# Side-chain preferences of a minibinder against a Streptomyces universal stress protein

The site on this Streptomyces universal stress protein posed a mixed chemical problem. It combined a largely nonpolar strand with loops and arginine-bearing helices, so a binder had to cover greasy surface while compensating any polar groups it took out of water.

Target sequence: MYDDGFGAGRVVAGVSGSPASLAALRSAVDQARRSGRPLVAVVAWEPPEGEKLYSRRPDREWALHWETEARVTLARAFEDAVGGVPSDIEVALRVVRGRPGPVLVELAAAPGDLLVIGGHRGPVHRHARRHAWCPVLTVPLRKVPRAQLRALLAAP

Starting 68-residue minibinder: MIKVEVIPLNVPEIDIEEAKEKIEQALEKLAPFVDQIIEQGADGVFINIEHKGKKYLVSLENVEEEEQ

A model of the two together, with the target as the first chain:
């Protein structure tokens, strides 16, 4: 494991296109903006048959298809979450072939990094709990804000 | 409110006194994110630590509290 930097923290966000991942992306953008840190937004993808089976019979067009879908997912996530890639912070977009958990943890390896993930269950969350080198912020699915919920429940 | 947890990952039980300084250091690394949990609606924040071959997860979790 390499540790080539410290004090140069980035915000690393995992993007899957799910509603929880969009919430996580919004939170990551806000965190990067508030702290003046770069944002790294990552889509990790694998062939649907898994890396082991794919490796037995590699198919360049098949892999290109899924890589392209990942790029589309990343672009759509920014559009849906924050209206496009922000210009007021430094953003690096990464499309990486691999299992999402290991990919995210390996990218968020610097001591000052922050990893932002959506939800609180699943393989990515489980992997990060065991292996992450840095703080991991978990962002839930969008919920009705507490103030709004109170207003609804207080109606006569 | 914020709930603090320390969870052993590769041993059956935690020796809090043995790992106390590492746990405190972890909490200091997590402390800057408490405002994000409260203000931004995040579920929580966690970090892995290791002390003498033992691995622990230190977490701060947002526990929803009802207003009356």
């Amino acid at each position: 494991m390499y540790d080539d930097g410290f004090g140069a923290g980035r915000v690393v966000a995992g993007v899957s296109g799910s509603p929880a991942s969009l919430a996580a992306l919004r939170s990551a953008v806000d965190q990067a903006r508030r702290s003046g840190r770069p944002l790294v937004a990552v889509v990790a993808w694998e062939p649907p048959e898994g890396e082991k089976l794919y490796s037995r019979r590699p198919d360049r067009e098949w892999a290109l298809h899924w890589e392209t879908e990942a790029r589309v997912t990343l672009a759509r996530a920014f559009e849906d979450a924050v209206g496009g890639v922000p210009s007021d912070i430094e953003v690096a977009l990464r499309v990486v072939r691999g299992r999402p958990g290991p990919v995210l943890v390996e990218l968020a390896a610097a001591p000052g990094d922050l990893l932002v993930i959506g939800g609180h269950r699943g393989p990515v969350h489980r992997h990060a709990r065991r292996h992450a080198w840095c703080p991991v912020l978990t962002v839930p699915l969008r919920k009705v804000p507490r103030a709004q919920l109170r207003a609804l429940l207080a109606a006569p | 409110m914020i709930k603090v947890e320390v969870i052993p990952l590769n041993v059956p039980e935690i020796d809090i006194e043995e790992a106390k300084e590492k746990i405190e250091q972890a909490l200091e690394k997590l402390a800057p994110f408490v405002d994000q949990i409260i203000e931004q609606g995040a579920d929580g924040v966690f970090i892995n630590i290791e002390h003498k071959g033992k691995k622990y997860l230190v977490s701060l979790e947002n526990v929803e509290e009802e207003e009356q």

All structures and binding effects described here, however plausible, were computed rather than measured. Each design was made from the running best, and its changes were carried forward only where stated.

## The binder's first helix and second strand

F33Y added a hydroxyl to a binder helix residue that lay against target Q31, L114 and P135. Versus the starting design, predicted binding was stronger. Y33 kept those contacts and gained a hydrogen bond to target R37, which probably explained the gain. This design became the running best.

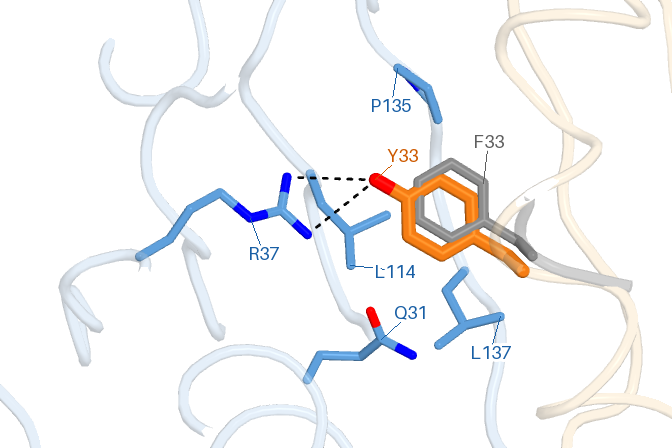
F33Y beside target Q31, R37, L114 and P135, with the old side chain gray, the new one orange and target residues blue. These views use one predicted model apiece and draw its polar contacts as dashes; some don't hold up in repeat predictions, and the text doesn't count them.

Q40F+F46N+L57Y altered binder Q40, which grazed target D30 and R34; F46, which covered target A128, R129, V136 and T138; and L57, which met target R129. The variant was predicted to bind worse. F40 reached target S27 and D30, and Y57 still met R129, but N46 kept only the backbone bond to target V136. Losing the aromatic cover was a likely cause, though it was not isolated.

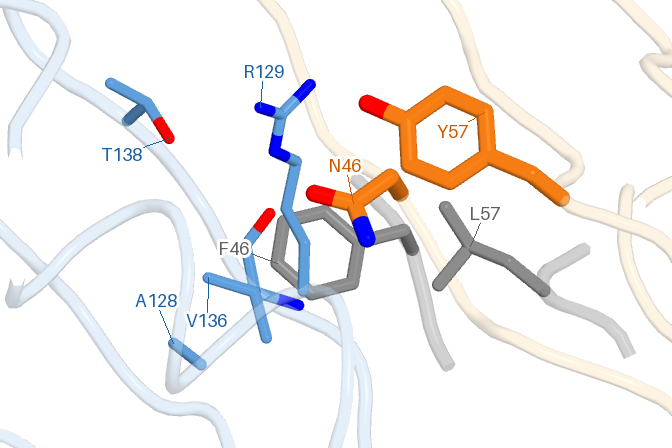
F46N and L57Y with target A128, R129, V136 and T138.

Y33T+G44S+L57Y replaced the binder's tyrosine beside target R37, its glycine bonded to target T138 and its leucine against target R129. The changes were expected to leave the binder far less able to bind. No reliable placement on the target emerged, so contacts could not show which change was responsible.

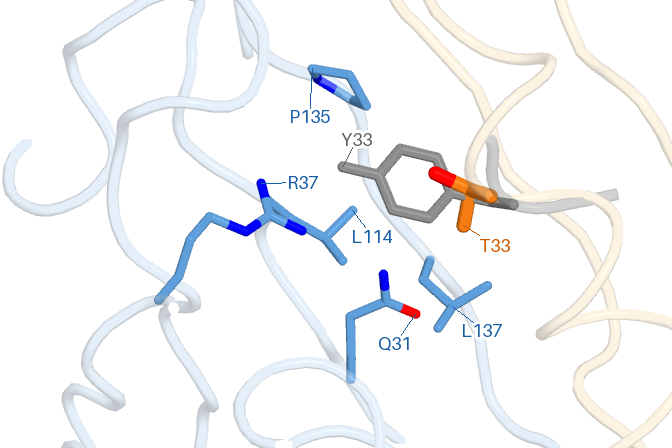
Y33T with target Q31, R37, L114 and P135.

Y33F+N48S removed the hydroxyl that reached target R37 and shortened binder N48, which hydrogen-bonded to the target backbone at A128, R129 and A132. Against the running best, computed binding was weaker. The R37 bond disappeared and S48 bonded only to A132, so either loss could have contributed.

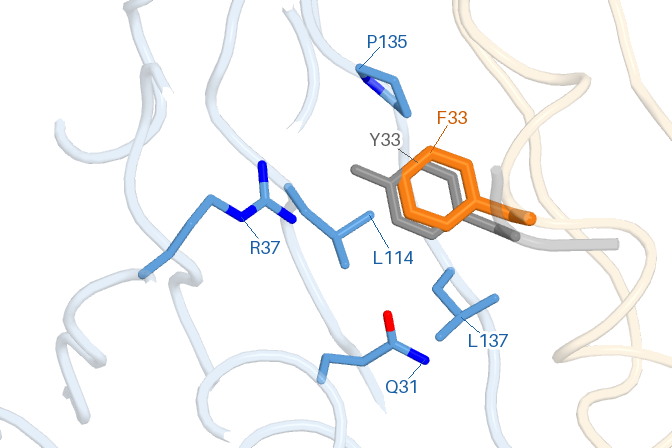
Y33F with target Q31, R37, L114 and P135.

## The connecting loop and the strand pairing

A42I+I47T enlarged a binder loop residue touching target L137 and made a polar residue of binder I47, which rested on target W133, C134 and P135. The variant was predicted to bind better and became the running best. T47 hydrogen-bonded to the target backbone at W133 and C134, while binder Y33 and I37 joined I42 around L137. Both the new bonds and the fuller nonpolar cover may have helped.

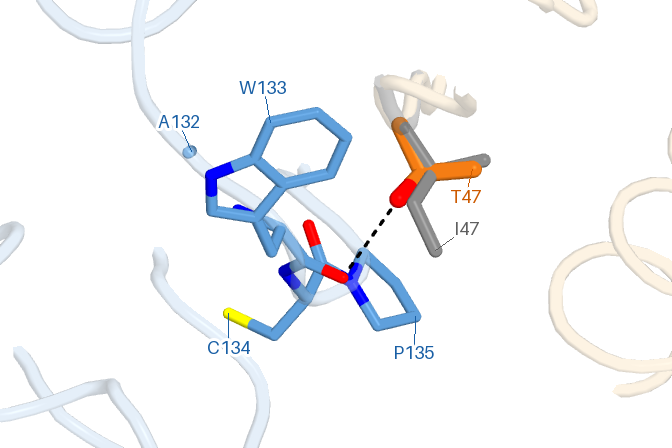
I47T with target W133, C134 and P135.

L27I+Q36T+I42L changed binder L27, which had no persistent target contact, Q36, which met target R34, and I42, which met target L137. As modelled, this left the binder better able to bind, and all three changes were carried forward. I27 stayed off the interface and T36 only brushed it, but L42 now spanned target L137 and P140. That added reach was a plausible, unproven source of the gain.

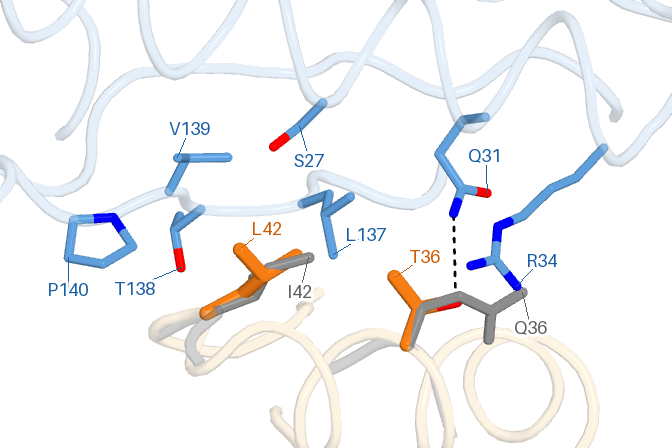
I42L and Q36T with target Q31, R34, L137 and P140.

V45M lengthened a binder strand residue seated against target V136 and L137. Relative to the running best, predicted binding was far weaker. M45 kept the same neighbors, but binder Y33 lost contact with target P135, suggesting that the long side chain disturbed a close fit.

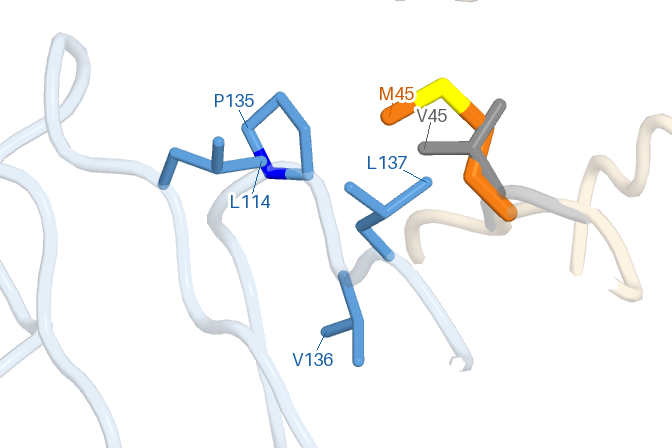
V45M with target P135, V136 and L137.

D43H+N48D altered binder D43, which paired with the backbone of target T138 and touched P140, and N48, which bonded to the target backbone at R129 and A132. The variant was computed to bind worse. H43 gained contacts, including a hydrogen bond to target H120, but both D48 and binder T47 lost their bonds to the target backbone. Aspartate lacks asparagine's hydrogen-bond donor, which may have mattered beside backbone carbonyls.

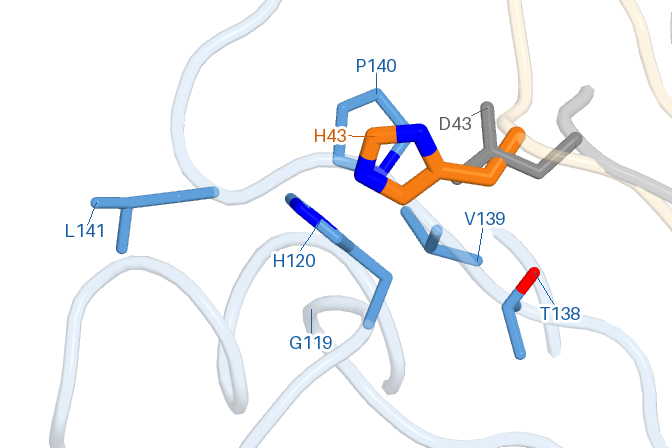
D43H with target G119, H120, T138 and P140.

K29I+T47V+N48T replaced binder K29, beside target P135, and the strand residues bonded to the target backbone at R129 and A132 through C134. These changes were expected to leave the binder less able to bind. I29 still met P135, but V47 made only nonpolar contact and T48 scarcely reached the target. The missing hydrogen bonds were the likeliest explanation.

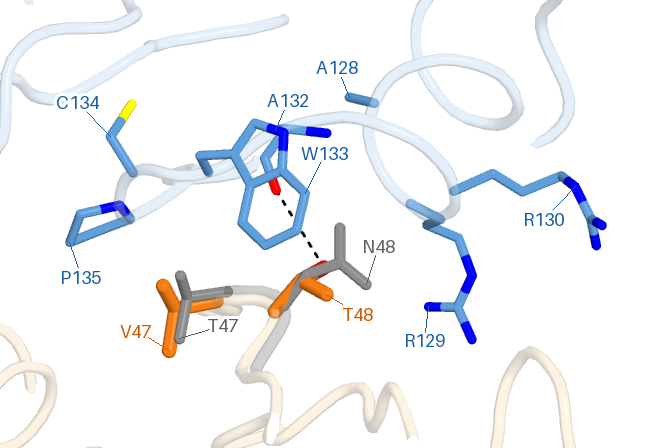
N48T and T47V with target R129, A132, W133 and C134.

L42I+D43H changed adjacent binder residues that together covered target L137, T138 and P140. Compared with the running best, modelled binding was far weaker. I42 met target L137 and V139, and H43 met target H120 while keeping the T138 pairing. Neither touched P140, a possible contributor, although the contacts did not clearly explain so large a drop.

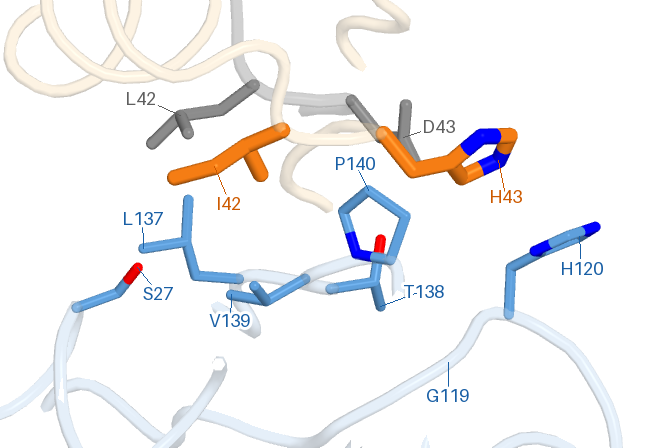
L42I and D43H with target H120, L137, T138 and P140.

F46K+N48D+L57V placed charges at binder F46, which lay across target A128, R129, V136 and T138, and at the backbone-binding N48, and shortened L57 beside target R129. The variant was predicted to bind far worse. Its position on the target could not be modelled with confidence. Lysine near an arginine and aspartate near carbonyls may both have been unfavorable.

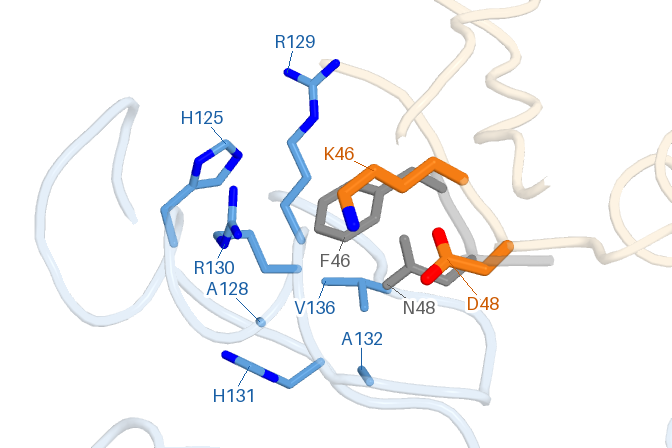
F46K and N48D with target A128, R129, A132 and V136.

Y33F+T47I+I49V removed the binder hydroxyls facing target R37 and the W133 and C134 backbone, and trimmed binder I49, which grazed W133. The result was a binder predicted to be less able to bind. F33 and I47 kept nonpolar contact without those hydrogen bonds, and binder N48 and E50 lost touch with W133, as did V49. Weaker polar anchoring was the probable cause.

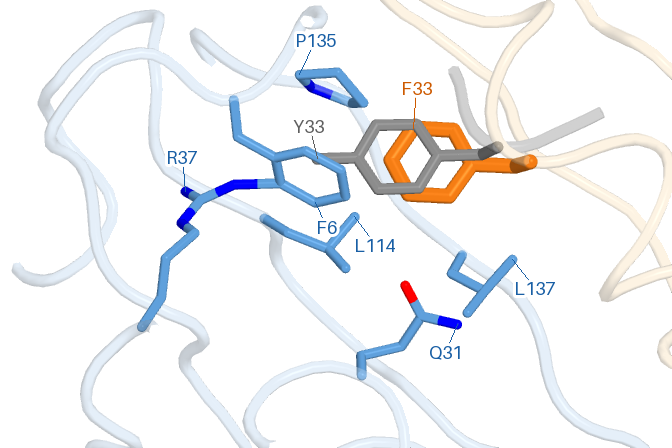
Y33F with target Q31, R37, L114 and P135.

I37V+V45M shortened one binder residue contacting target L137 and lengthened another that also met target V136. Versus the running best, predicted binding was weaker. V37 hardly reached L137, and M45 lost V136. The penalty was milder than for V45M alone, perhaps because the smaller neighbor left methionine more room.

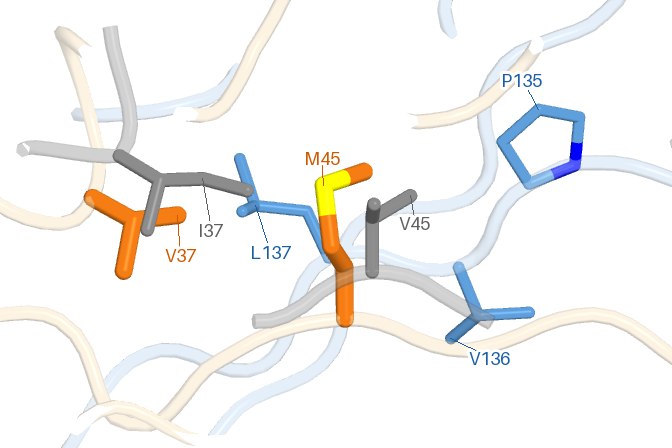
V45M and I37V with target P135, V136 and L137.

V45I added one carbon to the binder valine against target V136 and L137. The variant was predicted to bind about equally, and valine was retained. I45 gained contact with target P135 as binder Y33 lost it, possibly an even trade. Unlike methionine, isoleucine also preserved the beta branching that suits a strand.

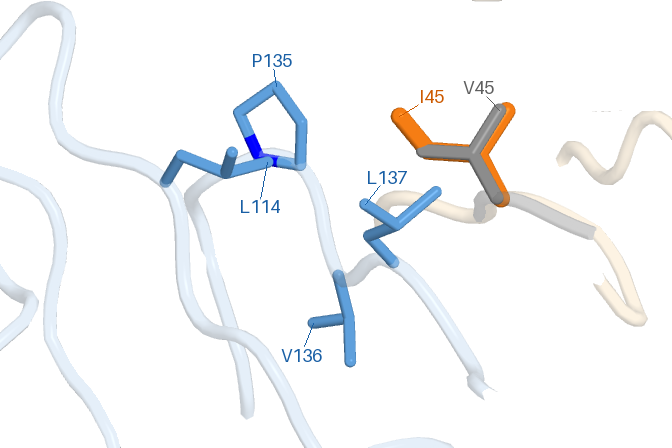
V45I with target P135, V136 and L137.

F46Y added a hydroxyl to the binder ring covering target A128, R129, V136 and T138. This was expected to leave the binder about as able to bind, and it was not carried forward. Y46 reproduced the old contacts, suggesting that the ring did the work and the hydroxyl added little.

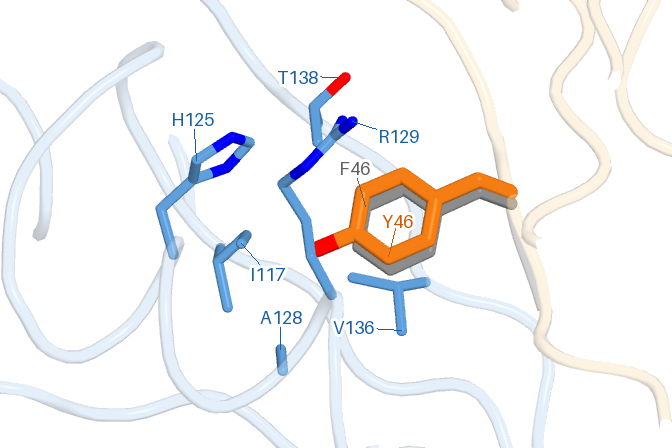
F46Y with target A128, R129, V136 and T138.

## The helix face and the rim of the interface

E39Y replaced a binder helix glutamate in marginal contact with target R34. Against the running best, computed binding was far weaker. Y39 made no lasting target contact, and binder Y33 lost target Q31. A longer-range attraction to R34 may have been removed, but the contacts alone did not account for the size of the effect.

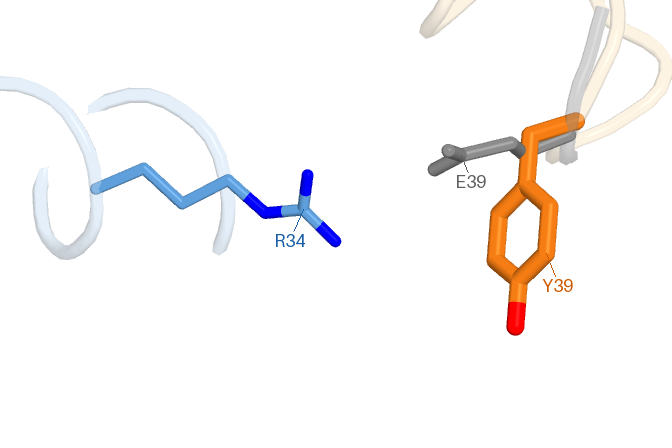
E39Y with target R34.

L30M+L42A+N48T changed binder L30, against target P135; L42, against target L137 and P140; and N48, bonded to target R129 and A132. The variant was predicted to bind far worse. M30 kept P135, but A42 lost P140, T48 lost the R129 bond, and binder I37 came away from L137. Loosening at both ends of the binder strand may have compounded the loss.

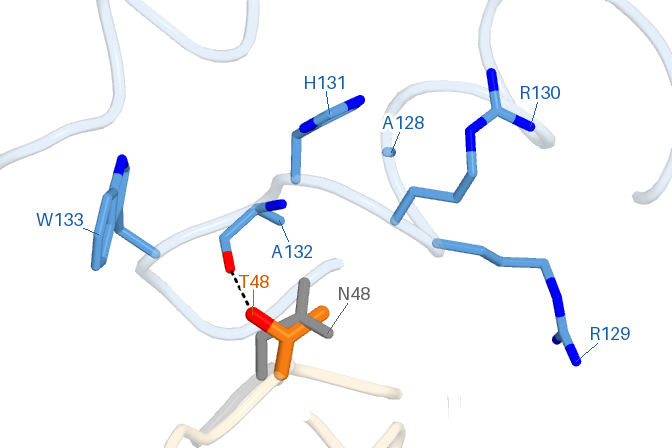
N48T with target R129, R130, A132 and W133.

L30A+T47N shortened the binder leucine on target P135 and replaced the threonine bonded to target W133 and C134. As modelled, the binder was left less able to bind. A30 no longer held a contact, and N47 formed neither bond, suggesting that polarity at position 47 was not enough without suitable geometry.

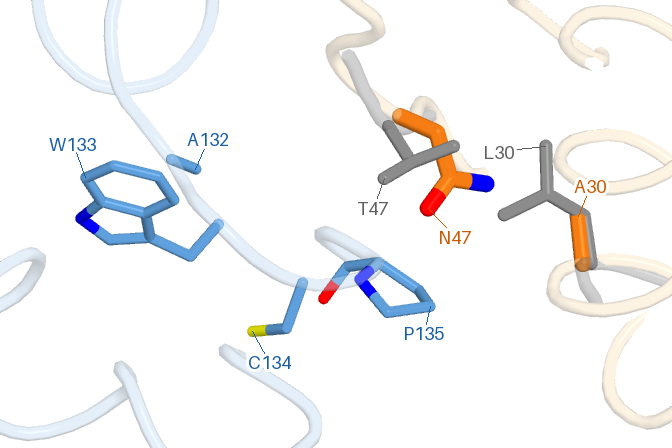
T47N and L30A with target W133, C134 and P135.

Y33L+K55H replaced binder Y33, which contacted target Q31, R37, L114 and P135, and K55, which bonded to the backbone of target R130 and touched W133. Versus the running best, predicted binding was about equivalent, and neither change was kept. L33 only skimmed Q31 and L114, while H55 retained just W133. The contacts did not explain this tolerance, which suggested that tyrosine and its R37 bond were not indispensable.

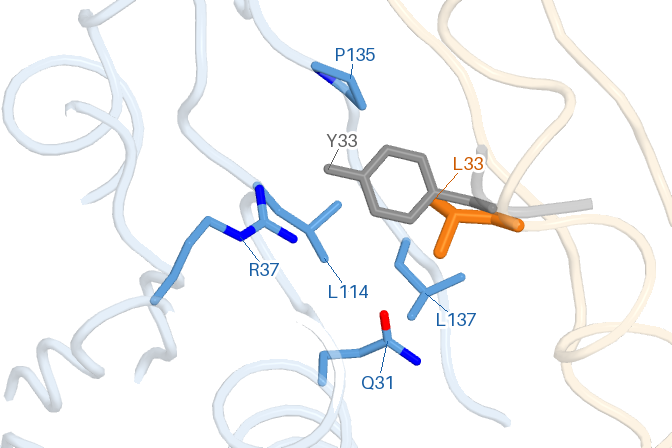
Y33L with target Q31, R37, L114 and P135.

## The whole interface

The best design overall carried L27I+F33Y+Q36T+A42L+I47T. It was predicted to bind far better than the start, with a confidently modelled interface.

Final sequence: MIKVEVIPLNVPEIDIEEAKEKIEQAIEKLAPYVDTIIEQGLDGVFTNIEHKGKKYLVSLENVEEEEQ

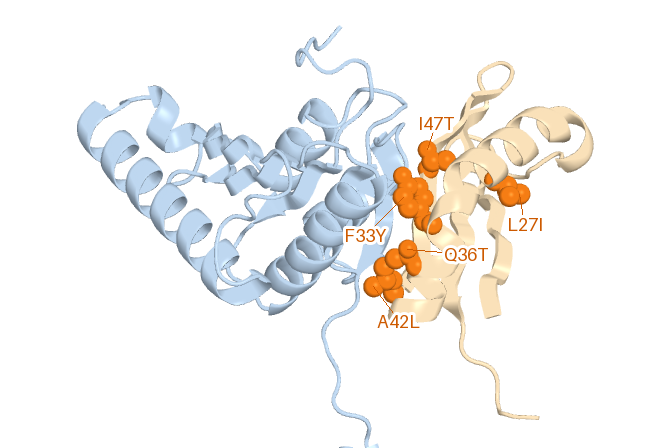
The final complex, with the target pale blue, the binder pale orange and side chains that differ from the start as orange spheres.

The predictions favored a binder strand whose backbone, at positions 43, 44 and 46, paired with target T138 and V136. Around that pairing they favored leucine at binder position 42, reaching target L137 and P140; valine or isoleucine at 45; and phenylalanine or tyrosine at 46. Farther along, they favored binder T47 and N48, neutral polar residues able to hydrogen-bond to the target backbone. On the binder helix, L30 and I37 covered target P135 and L137, and tyrosine was preferred to phenylalanine at 33, although leucine was tolerated alongside K55H.

Single changes in the binder argued most directly against methionine at 45 and tyrosine in place of E39. With less certainty, because the changes came in groups, the predictions also disfavored histidine at 43, asparagine or lysine at 46, alanine at 30 or 42, and every replacement tried for T47 or N48.